# A nanobody against the helix and strand of a putative nucleotidyltransferase

The target, a putative nucleotidyltransferase from Actinomycetes: MTDEEIDSIVGRIVEVARPERVLMFGSYAKGRATVNSDLDLLVVMPTDAPALVRASEVEPYLGGWAVPVDLHFVTAEELEEYGREEHHFLHSVLRSGQTLYQRDRESGA

The starting nanobody (VHH): QVQLQESGGGVVGPGGSLRLACAFSGRTSGVVKIAWFRQTPGEERDFVAAIRLNFGTTSYGDFVEGRFTITRDNAKNTVNLQMNFLKPEDTADYYCAAMEFGSDPDEYSYWGQGTQVTVSS

A model of the two together, with the target as the first chain:
């Protein structure tokens, strides 16, 4: 998957989901992706939905992808809380992932 | 809204060098690519060079022929164009432009005011 394709995918997610942050992780972030690798993205956004159903609320509005993309949706609170737990999936994402988009400061910092 | 400010233009002799800078500011989180274009009066803009901010991937117009190098200053929101071996044909107004996430390919939403480069004997 090309850098242009990755940026295009992120742009579509930003347009539809209006996230606070998008991180790339997994094999793409480590420079070890192959033709069979999924693009793993963490989408940080506000939501009241339980984790298991978040994708169904967002992905229908994204259309489709010509390549395998695996989207994970979390809140900023979840990322902060579980990102500190050494054995948690989100800790791994924060350690080895790459931020591709972060919303400009609007209400603090 | 993204603001772009070019600097570094001027007058040089053939074979000379100039370094252009593009400072970008404002709501920059949505910017995916910064590019340089050039234009002479009465002609369409020519693509010079571009850099993708997330990956550092660069591209160049065919007429550049290895003479120019686009780089990003990681410590600043600045993209530079090092121009070497300048020719009279390189005389133009040089514009910096920003492409946002979600734009059509090669559509640039924000433009600077331009900086003049003149290569004269």
């Amino acid at each position: 998957m090309t850098d242009e394709e990755i940026d295009s995918i992120v742009g579509r997610i930003v347009e539809v989901a209006r996230p606070e942050r998008v991180l790339m992780f997994g094999s793409y972030a480590k420079g070890r992706a192959t033709v069979n690798s999924d693009l793993d993205l963490l989408v940080v956004m506000p939501t009241d939905a339980p984790a298991l159903v978040r994708a169904s609320e967002v992905e229908p509005y994204l259309g489709g992808w010509a390549v395998p993309v695996d989207l994970h949706f979390v809140t900023a609170e979840e990322l902060e809380e579980y990102g500190r737990e050494e054995h948690h999936f989100l800790h791994s994402v924060l350690r080895s992932g790459q931020t591709l988009y972060q919303r400009d400061r609007e209400s603090g910092a | 809204q993204v603001q772009l400010q070019e600097s570094g233009g001027g007058v040089v002799g053939p074979g000379g060098s100039l370094r252009l800078a593009c400072a970008f500011s404002g709501r920059t989180s949505g910017v995916v690519k910064i590019a340089w274009f050039r234009q002479t009066p009465g002609e369409e803009r020519d693509f010079v060079a571009a850099i993708r901010l997330n990956f550092g991937t660069t591209s160049y117009g065919d007429f550049v022929e290895g003479r120019f190098t686009i780089t990003r200053d990681n410590a600043k929101n600045t993209v530079n164009l090092q121009m070497n071996f300048l020719k009279p044909e390189d005389t133009a107004d040089y514009y910096c432009a920003a492409m946002e996430f979600g734009s059509d390919p090669d559509e640039y939403s924000y433009w600077g005011q331009g900086t003049q480069v003149t290569v004269s004997s």

The site joins a target helix, running from about D3 to E15, with a strand from Q98 to Q102 and the loop residues R103 and D104. It offers acidic side chains (D3, E4, D7) beside nonpolar surface (I6, V10, V14, M24, L100, Y101). Numbering is sequential along each chain and follows no antibody scheme.

All structures and effects on binding here are computed, reflecting a model's assessment of the interface rather than any measurement. Each variant is made from the best design so far, called the baseline, and compared with it.

## CDR1 and CDR2 across the site

V32L+F55H alters two binder loops. In CDR1, V32 rests against target D7, while in CDR2, F55 lies among target D3, I6, D7 and L100. Predicted affinity falls sharply, and the starting design remains the baseline. The model finds no reliable placement for the variant. A bulkier residue at 32 or a more polar ring at 55 could disturb the fit, but this pair cannot separate the two effects.

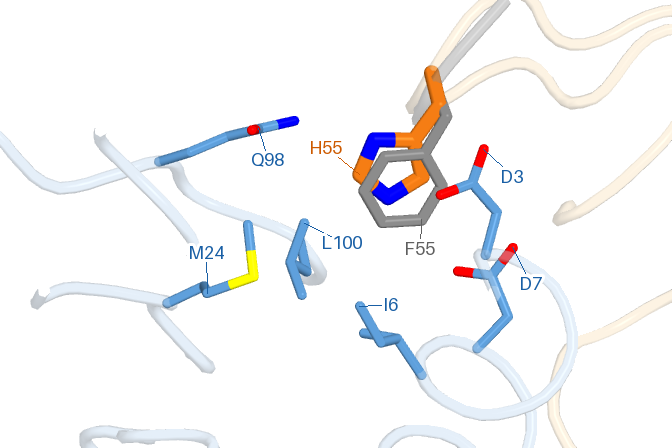
Binder F55H, laid onto the earlier pose near target D3, I6, D7 and L100, with the old side chain gray, the new one orange and target residues blue. Throughout, dashed lines are the polar contacts of just the one model drawn; the text follows the consensus of the predictions, so the two can differ.

S29G removes the side chain of a CDR1 serine that touches target R103 and D104 and hydrogen bonds to D104 through both side chain and backbone. The variant is a better predicted binder and becomes the baseline. G29 only grazes target Y101, Q102 and D104, but binder R27 now settles against target D104. Glycine's conformational freedom may let the loop lie more favorably, outweighing the serine's bonds.

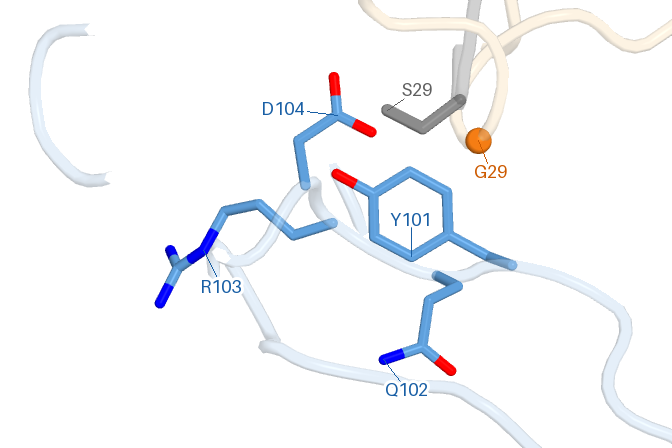
Binder S29G beside target Y101, Q102, R103 and D104.

F55L puts a branched aliphatic group in place of the binder ring that contacts target D3, I6, D7 and L100. It scores far below the baseline and is dropped. No dependable complex emerges, which suggests that hydrophobicity alone is insufficient and that the size or flat shape of the ring matters.

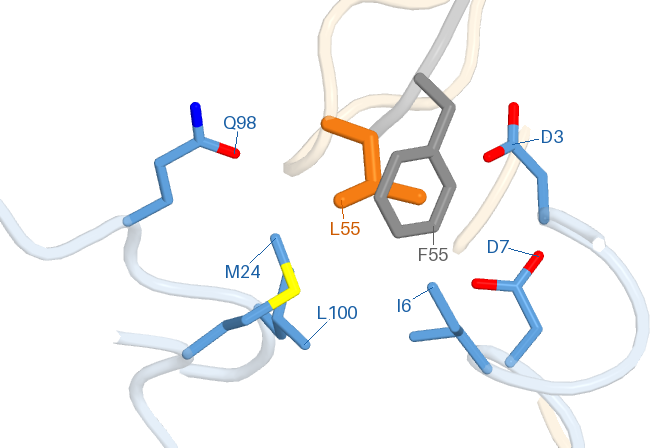
Binder F55L among target D3, I6, D7, M24 and L100.

V32N exchanges the binder valine lying against target D7 for a small amide. Predicted affinity is lower, so valine stays. N32 makes only glancing contact with that aspartate. The compact, branched valine probably fits here more closely than asparagine, which is also more costly to remove from water.

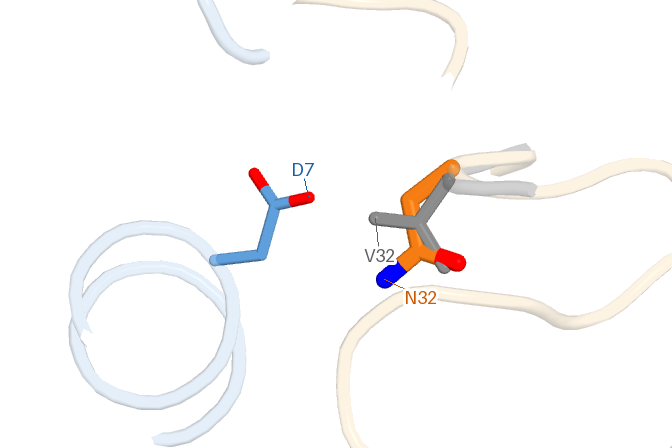
Binder V32N next to target D7.

R52S shortens a CDR2 arginine that leans on target E4 and forms salt bridges with E4 and D7. The variant underperforms in silico and is set aside. Serine scarcely reaches target D7, and both salt bridges are gone. The likely cost is the loss of a long, positive side chain facing the acidic helix.

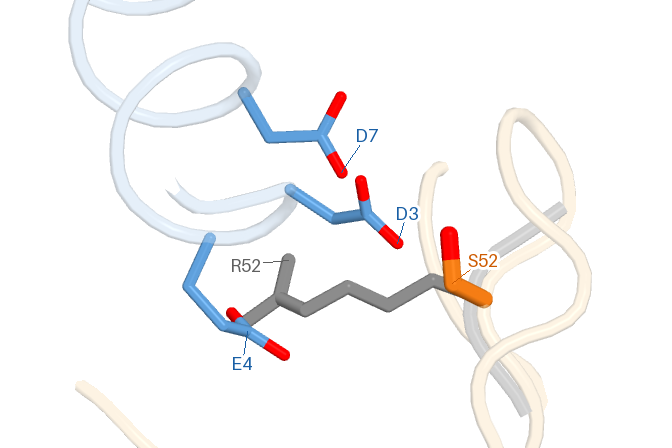
Binder R52S facing target D3, E4 and D7.

F55Y adds a hydroxyl to the binder ring seated among target D3, I6, D7 and L100. This is a much poorer predicted binder, and the baseline stands. The model cannot place it with confidence. Since tyrosine keeps the aromatic ring, the inference is that this spot lacks either room or a bonding partner for a polar tip.

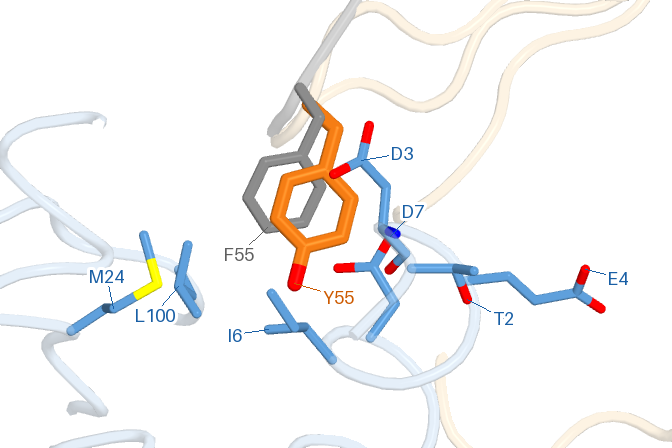
Binder F55Y, superposed on the earlier pose, with target D3, I6, D7, M24 and L100.

## CDR1 at the target loop, CDR3 at the helix

R27F+F101Y changes two separate contacts. Binder R27 in CDR1 touches target D104 and bonds to it through the backbone, while binder F101 in CDR3 covers target D7, V10, G11 and Y101. Predicted affinity rises, and both substitutions join S29G in the baseline.

F27 spreads over target Q102, R103 and D104. The new tyrosine keeps the old ring's contacts, adds target V14 and L100, and hydrogen bonds to target D7 and the L100 backbone. Elsewhere, the backbone of binder Q1 bonds to target D104, binder R52 gains packing against target D3 and D7, and binder N54 loses its bond to D7. Broader packing and a well-partnered hydroxyl are both plausible contributors, though this variant alone cannot divide the credit.

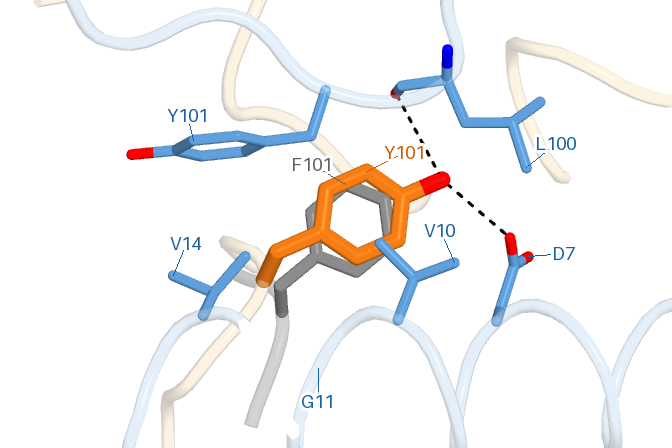
Binder F101Y against target D7, V10, G11, V14, L100 and Y101.

## CDR2 between helix and strand

R52Y replaces the binder arginine, which now lies along target D3, E4 and D7 and forms a salt bridge with D7. Predicted affinity falls steeply, and arginine is retained. There is no trustworthy pose to inspect. Tyrosine is large and can donate a hydrogen bond, but presumably neither property makes up for the missing charge.

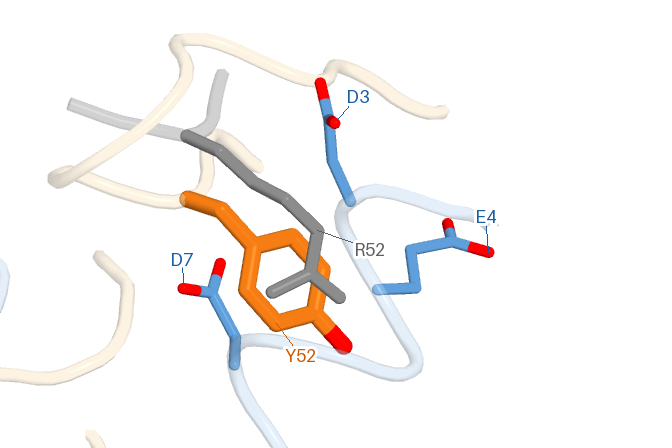
Binder R52Y beside target D3, E4 and D7.

N54G strips the side chain from a binder residue that rests on target L100 and hydrogen bonds to its backbone, while its own backbone bonds to target Q98. The variant scores far below the baseline and is not kept. Its position on the target is uncertain. Glycine cannot supply the amide's bond to the strand, and it may also loosen the turn that presents binder F55.

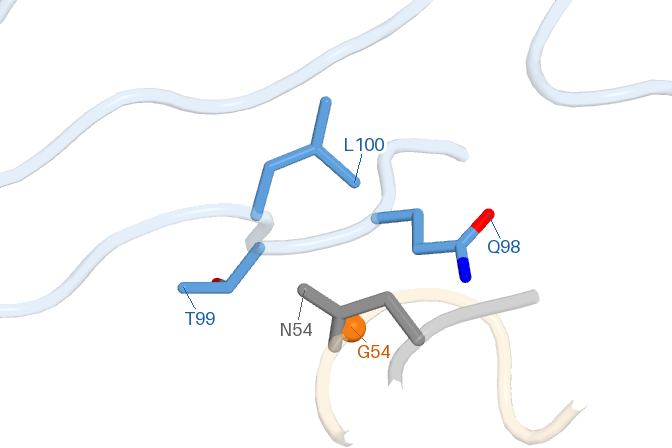
Binder N54G alongside target Q98, T99 and L100.

R52Q puts a neutral, flexible amide where the binder arginine meets target D3, E4 and D7. It underperforms heavily in silico, leaving the baseline unchanged. No convincing complex is predicted. Serine, tyrosine and glutamine differ widely in shape but all lack positive charge, making that the simplest shared explanation. Serine's milder penalty comes from an earlier baseline, so it need not mean that a small residue is safer.

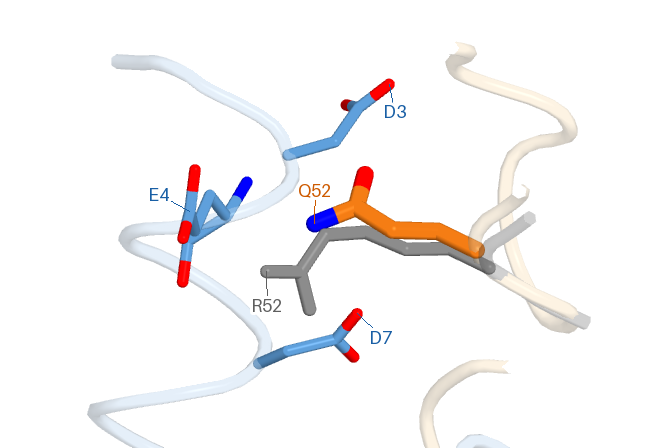
Binder R52Q opposite target D3, E4 and D7.

F55H, this time alone, changes the binder ring that now touches target M24 as well as D3, I6, D7 and L100. Predicted affinity is much lower, and phenylalanine stays. The model settles on no reliable arrangement. Histidine is smaller and more polar, and together with leucine and tyrosine it points to a pocket suited to a full-sized, wholly nonpolar ring.

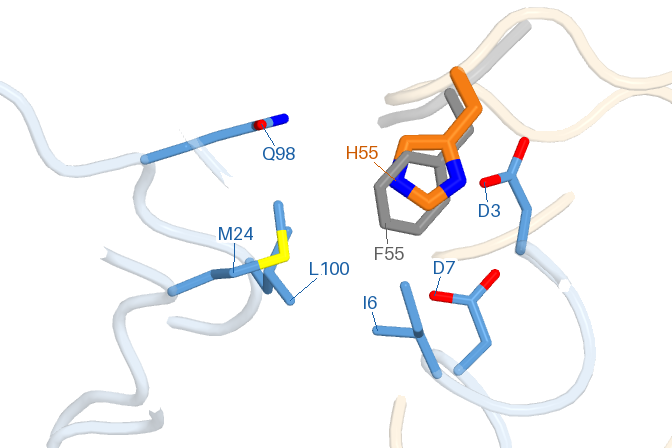
Binder F55H, laid onto the earlier pose, among target D3, I6, D7, M24 and L100.

## CDR1 along the strand

G30S gives a side chain to a binder glycine that only brushes target Y101 and Q102. The variant outperforms the baseline in silico and takes its place. S30 sits against target Y101 and forms a backbone-to-backbone hydrogen bond with Q102, while binder R52 loses its packing on target D3. As the new bond uses main-chain atoms, serine may help partly by steadying the loop in a shape that pairs with the strand.

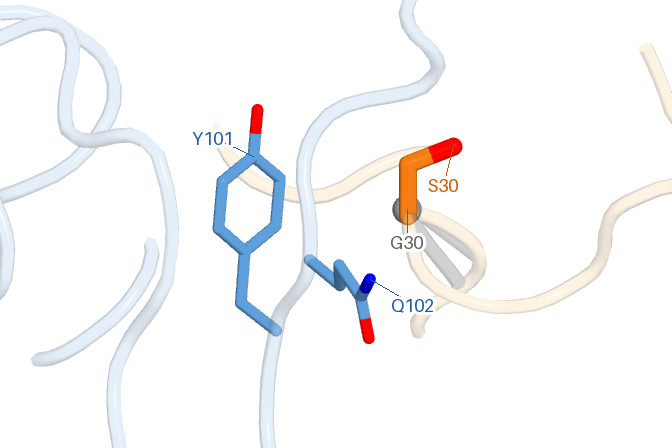
Binder G30S next to target Y101 and Q102.

G29S+S30G swaps two binder neighbors, restoring their starting identities. In the baseline, both make main-chain hydrogen bonds with the backbone of target Q102, and S30 also touches target Y101. The result is a far poorer predicted binder, and the swap is discarded. No pose is secure enough to show new contacts. With composition unchanged, order evidently matters, perhaps because the loop needs flexibility at 29 and restraint at 30.

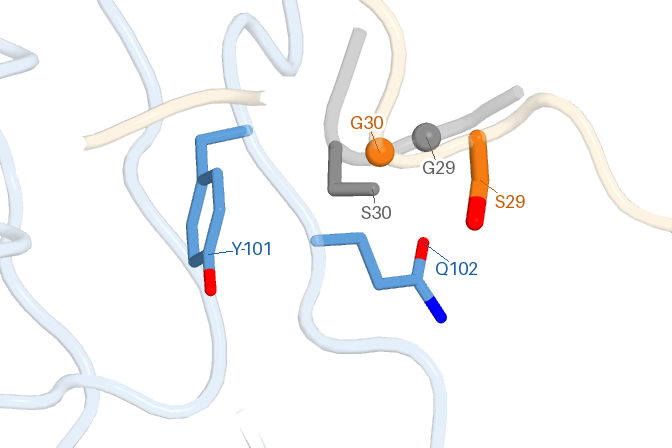
Binder G29S+S30G, superposed on the earlier pose, near target Y101 and Q102.

## CDR3 and the CDR1 flank

D104E lengthens the binder's own D104, a CDR3 residue with no persistent target contact, by one methylene group. Predicted affinity is essentially unchanged, and the baseline keeps aspartate. Glutamate finds no lasting partner on the target either, as might be expected of a charge-preserving substitution outside the contact surface.

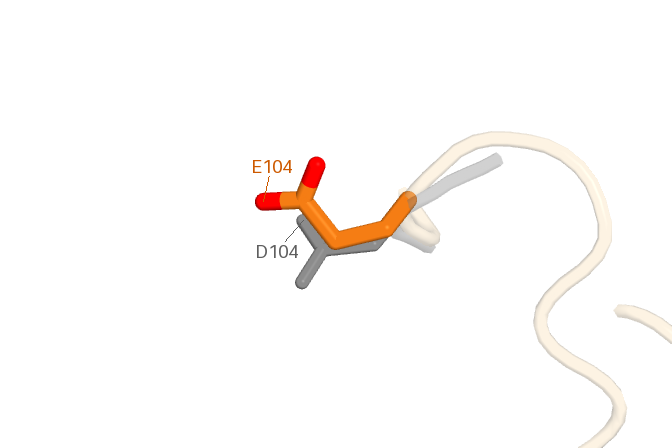
Binder D104E, with no target residue near enough to be drawn.

Y101K replaces the binder tyrosine that hydrogen bonds to target D7 and contacts target D7, V10, G11, V14, L100 and Y101. The variant scores far below the baseline and is dropped. The model gives it no dependable placement. Although lysine could in principle pair with an aspartate, this patch is largely nonpolar, and a slender charged chain probably covers it poorly.

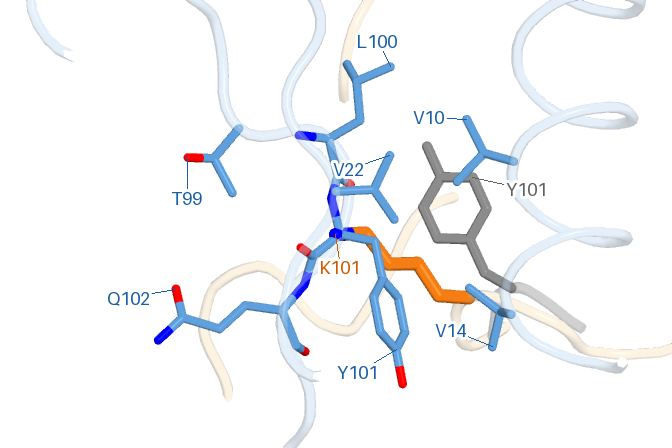
Binder Y101K, laid onto the earlier pose, near target V10, V14, L100 and Y101.

F27D+Y101F puts an acid in place of the binder ring on target Q102, R103 and D104, and removes the hydroxyl from the binder tyrosine that bonds to target D7 and spans helix and strand. Predicted affinity falls a long way, so neither substitution is carried forward.

D27 contacts target D104 and R105 and bonds to the R105 backbone, but brings its negative charge close to that of target D104. F101 loses the bond to target D7 and the contact with V14. Binder S30 trades its packing on target Y101 for a bond to target D104, binder R52 gains a salt bridge with target E4, and binder N54 bonds to target D7 again. These additions apparently do not compensate. Charge repulsion and the missing hydroxyl could each contribute.

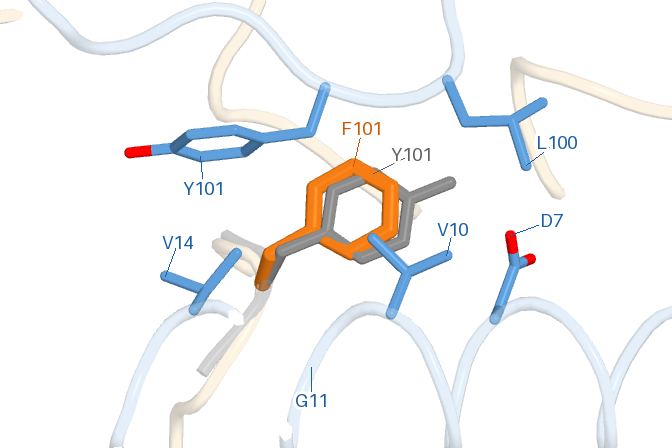
Binder Y101F, from the paired substitution, with target D7, V10, G11, V14, L100 and Y101.

Y101F alone removes just the hydroxyl from the binder tyrosine, which bonds to target D7 and reaches across to V14 and L100. The variant is a much poorer predicted binder, and tyrosine remains. Phenylalanine preserves most of the packing but loses the D7 bond and the V14 contact, while binder R52 gains a salt bridge with target E4. This isolates the hydroxyl's importance, probably as an anchor that also positions the ring. The same group is disfavored at binder position 55, so its value appears to depend on the surroundings.

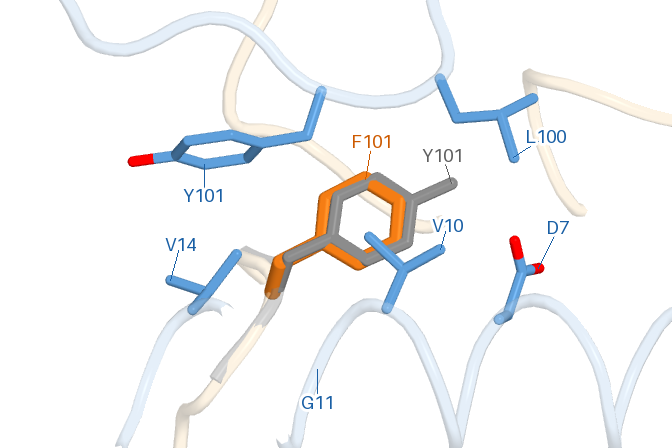
Binder Y101F as a single substitution, with target D7, V10, G11, V14, L100 and Y101.

F27R returns arginine to the binder position whose ring lies over target Q102, R103 and D104. It underperforms by a wide margin in silico and is not adopted. R27 makes only faint contact with target D104 despite their opposite charges. Other contacts also disappear: binder Q1 with target D104, binder F55 with target M24, and binder Y101 with target V14. The phenyl ring may therefore help seat the whole nanobody, beyond providing local packing.

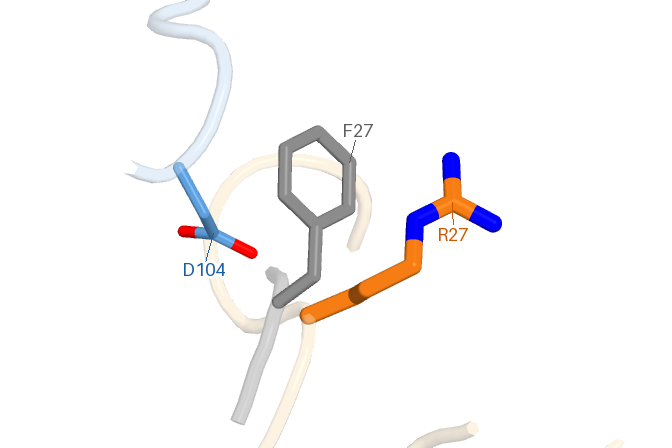
Binder F27R near target D104, with the old binder laid onto the new pose.

## The assembled interface

The best design carries R27F+S29G+G30S+F101Y. Its predicted affinity is far higher than that of the starting nanobody, and its interface is modelled with confidence.

Its sequence: QVQLQESGGGVVGPGGSLRLACAFSGFTGSVVKIAWFRQTPGEERDFVAAIRLNFGTTSYGDFVEGRFTITRDNAKNTVNLQMNFLKPEDTADYYCAAMEYGSDPDEYSYWGQGTQVTVSS

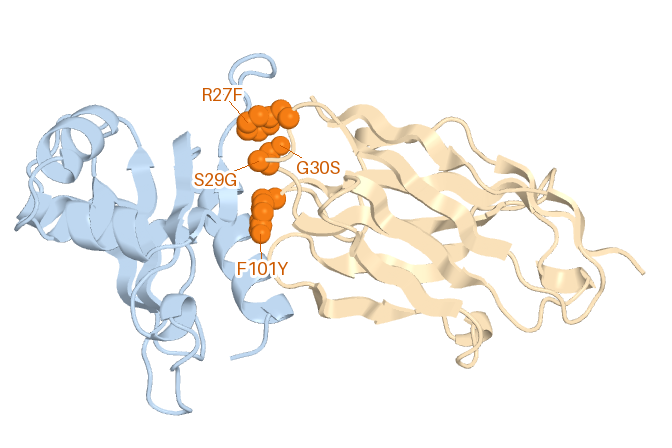
The whole final complex, with the target pale blue, the binder pale orange and side chains that differ from the start as orange spheres.

The predictions favor a binder that spans the target's helix and strand with two distinct rings: phenylalanine at 55 against target I6, M24 and L100, and tyrosine at 101 over target V10, G11 and V14, bonded to D7. Around them, they favor a positive arginine at binder position 52 facing the acidic helix, a compact valine at 32, and an asparagine at 54 bonded to the strand backbone. In CDR1, the preferred arrangement is phenylalanine at 27 on the target loop, followed by glycine at 29 and serine at 30 pairing with the backbone of target Q102.

The substitutions to avoid, by the same predictions, are those that neutralize binder position 52, remove the side chain at 54, shrink or add polarity to the ring at 55, take the hydroxyl or ring from 101, put a charge at 27, or reverse the glycine and serine. Although the site is rich in acids, positive charge is favored only at 52 among the positions where it is tested, and at 27 and 101 the model prefers a well-fitted aromatic ring.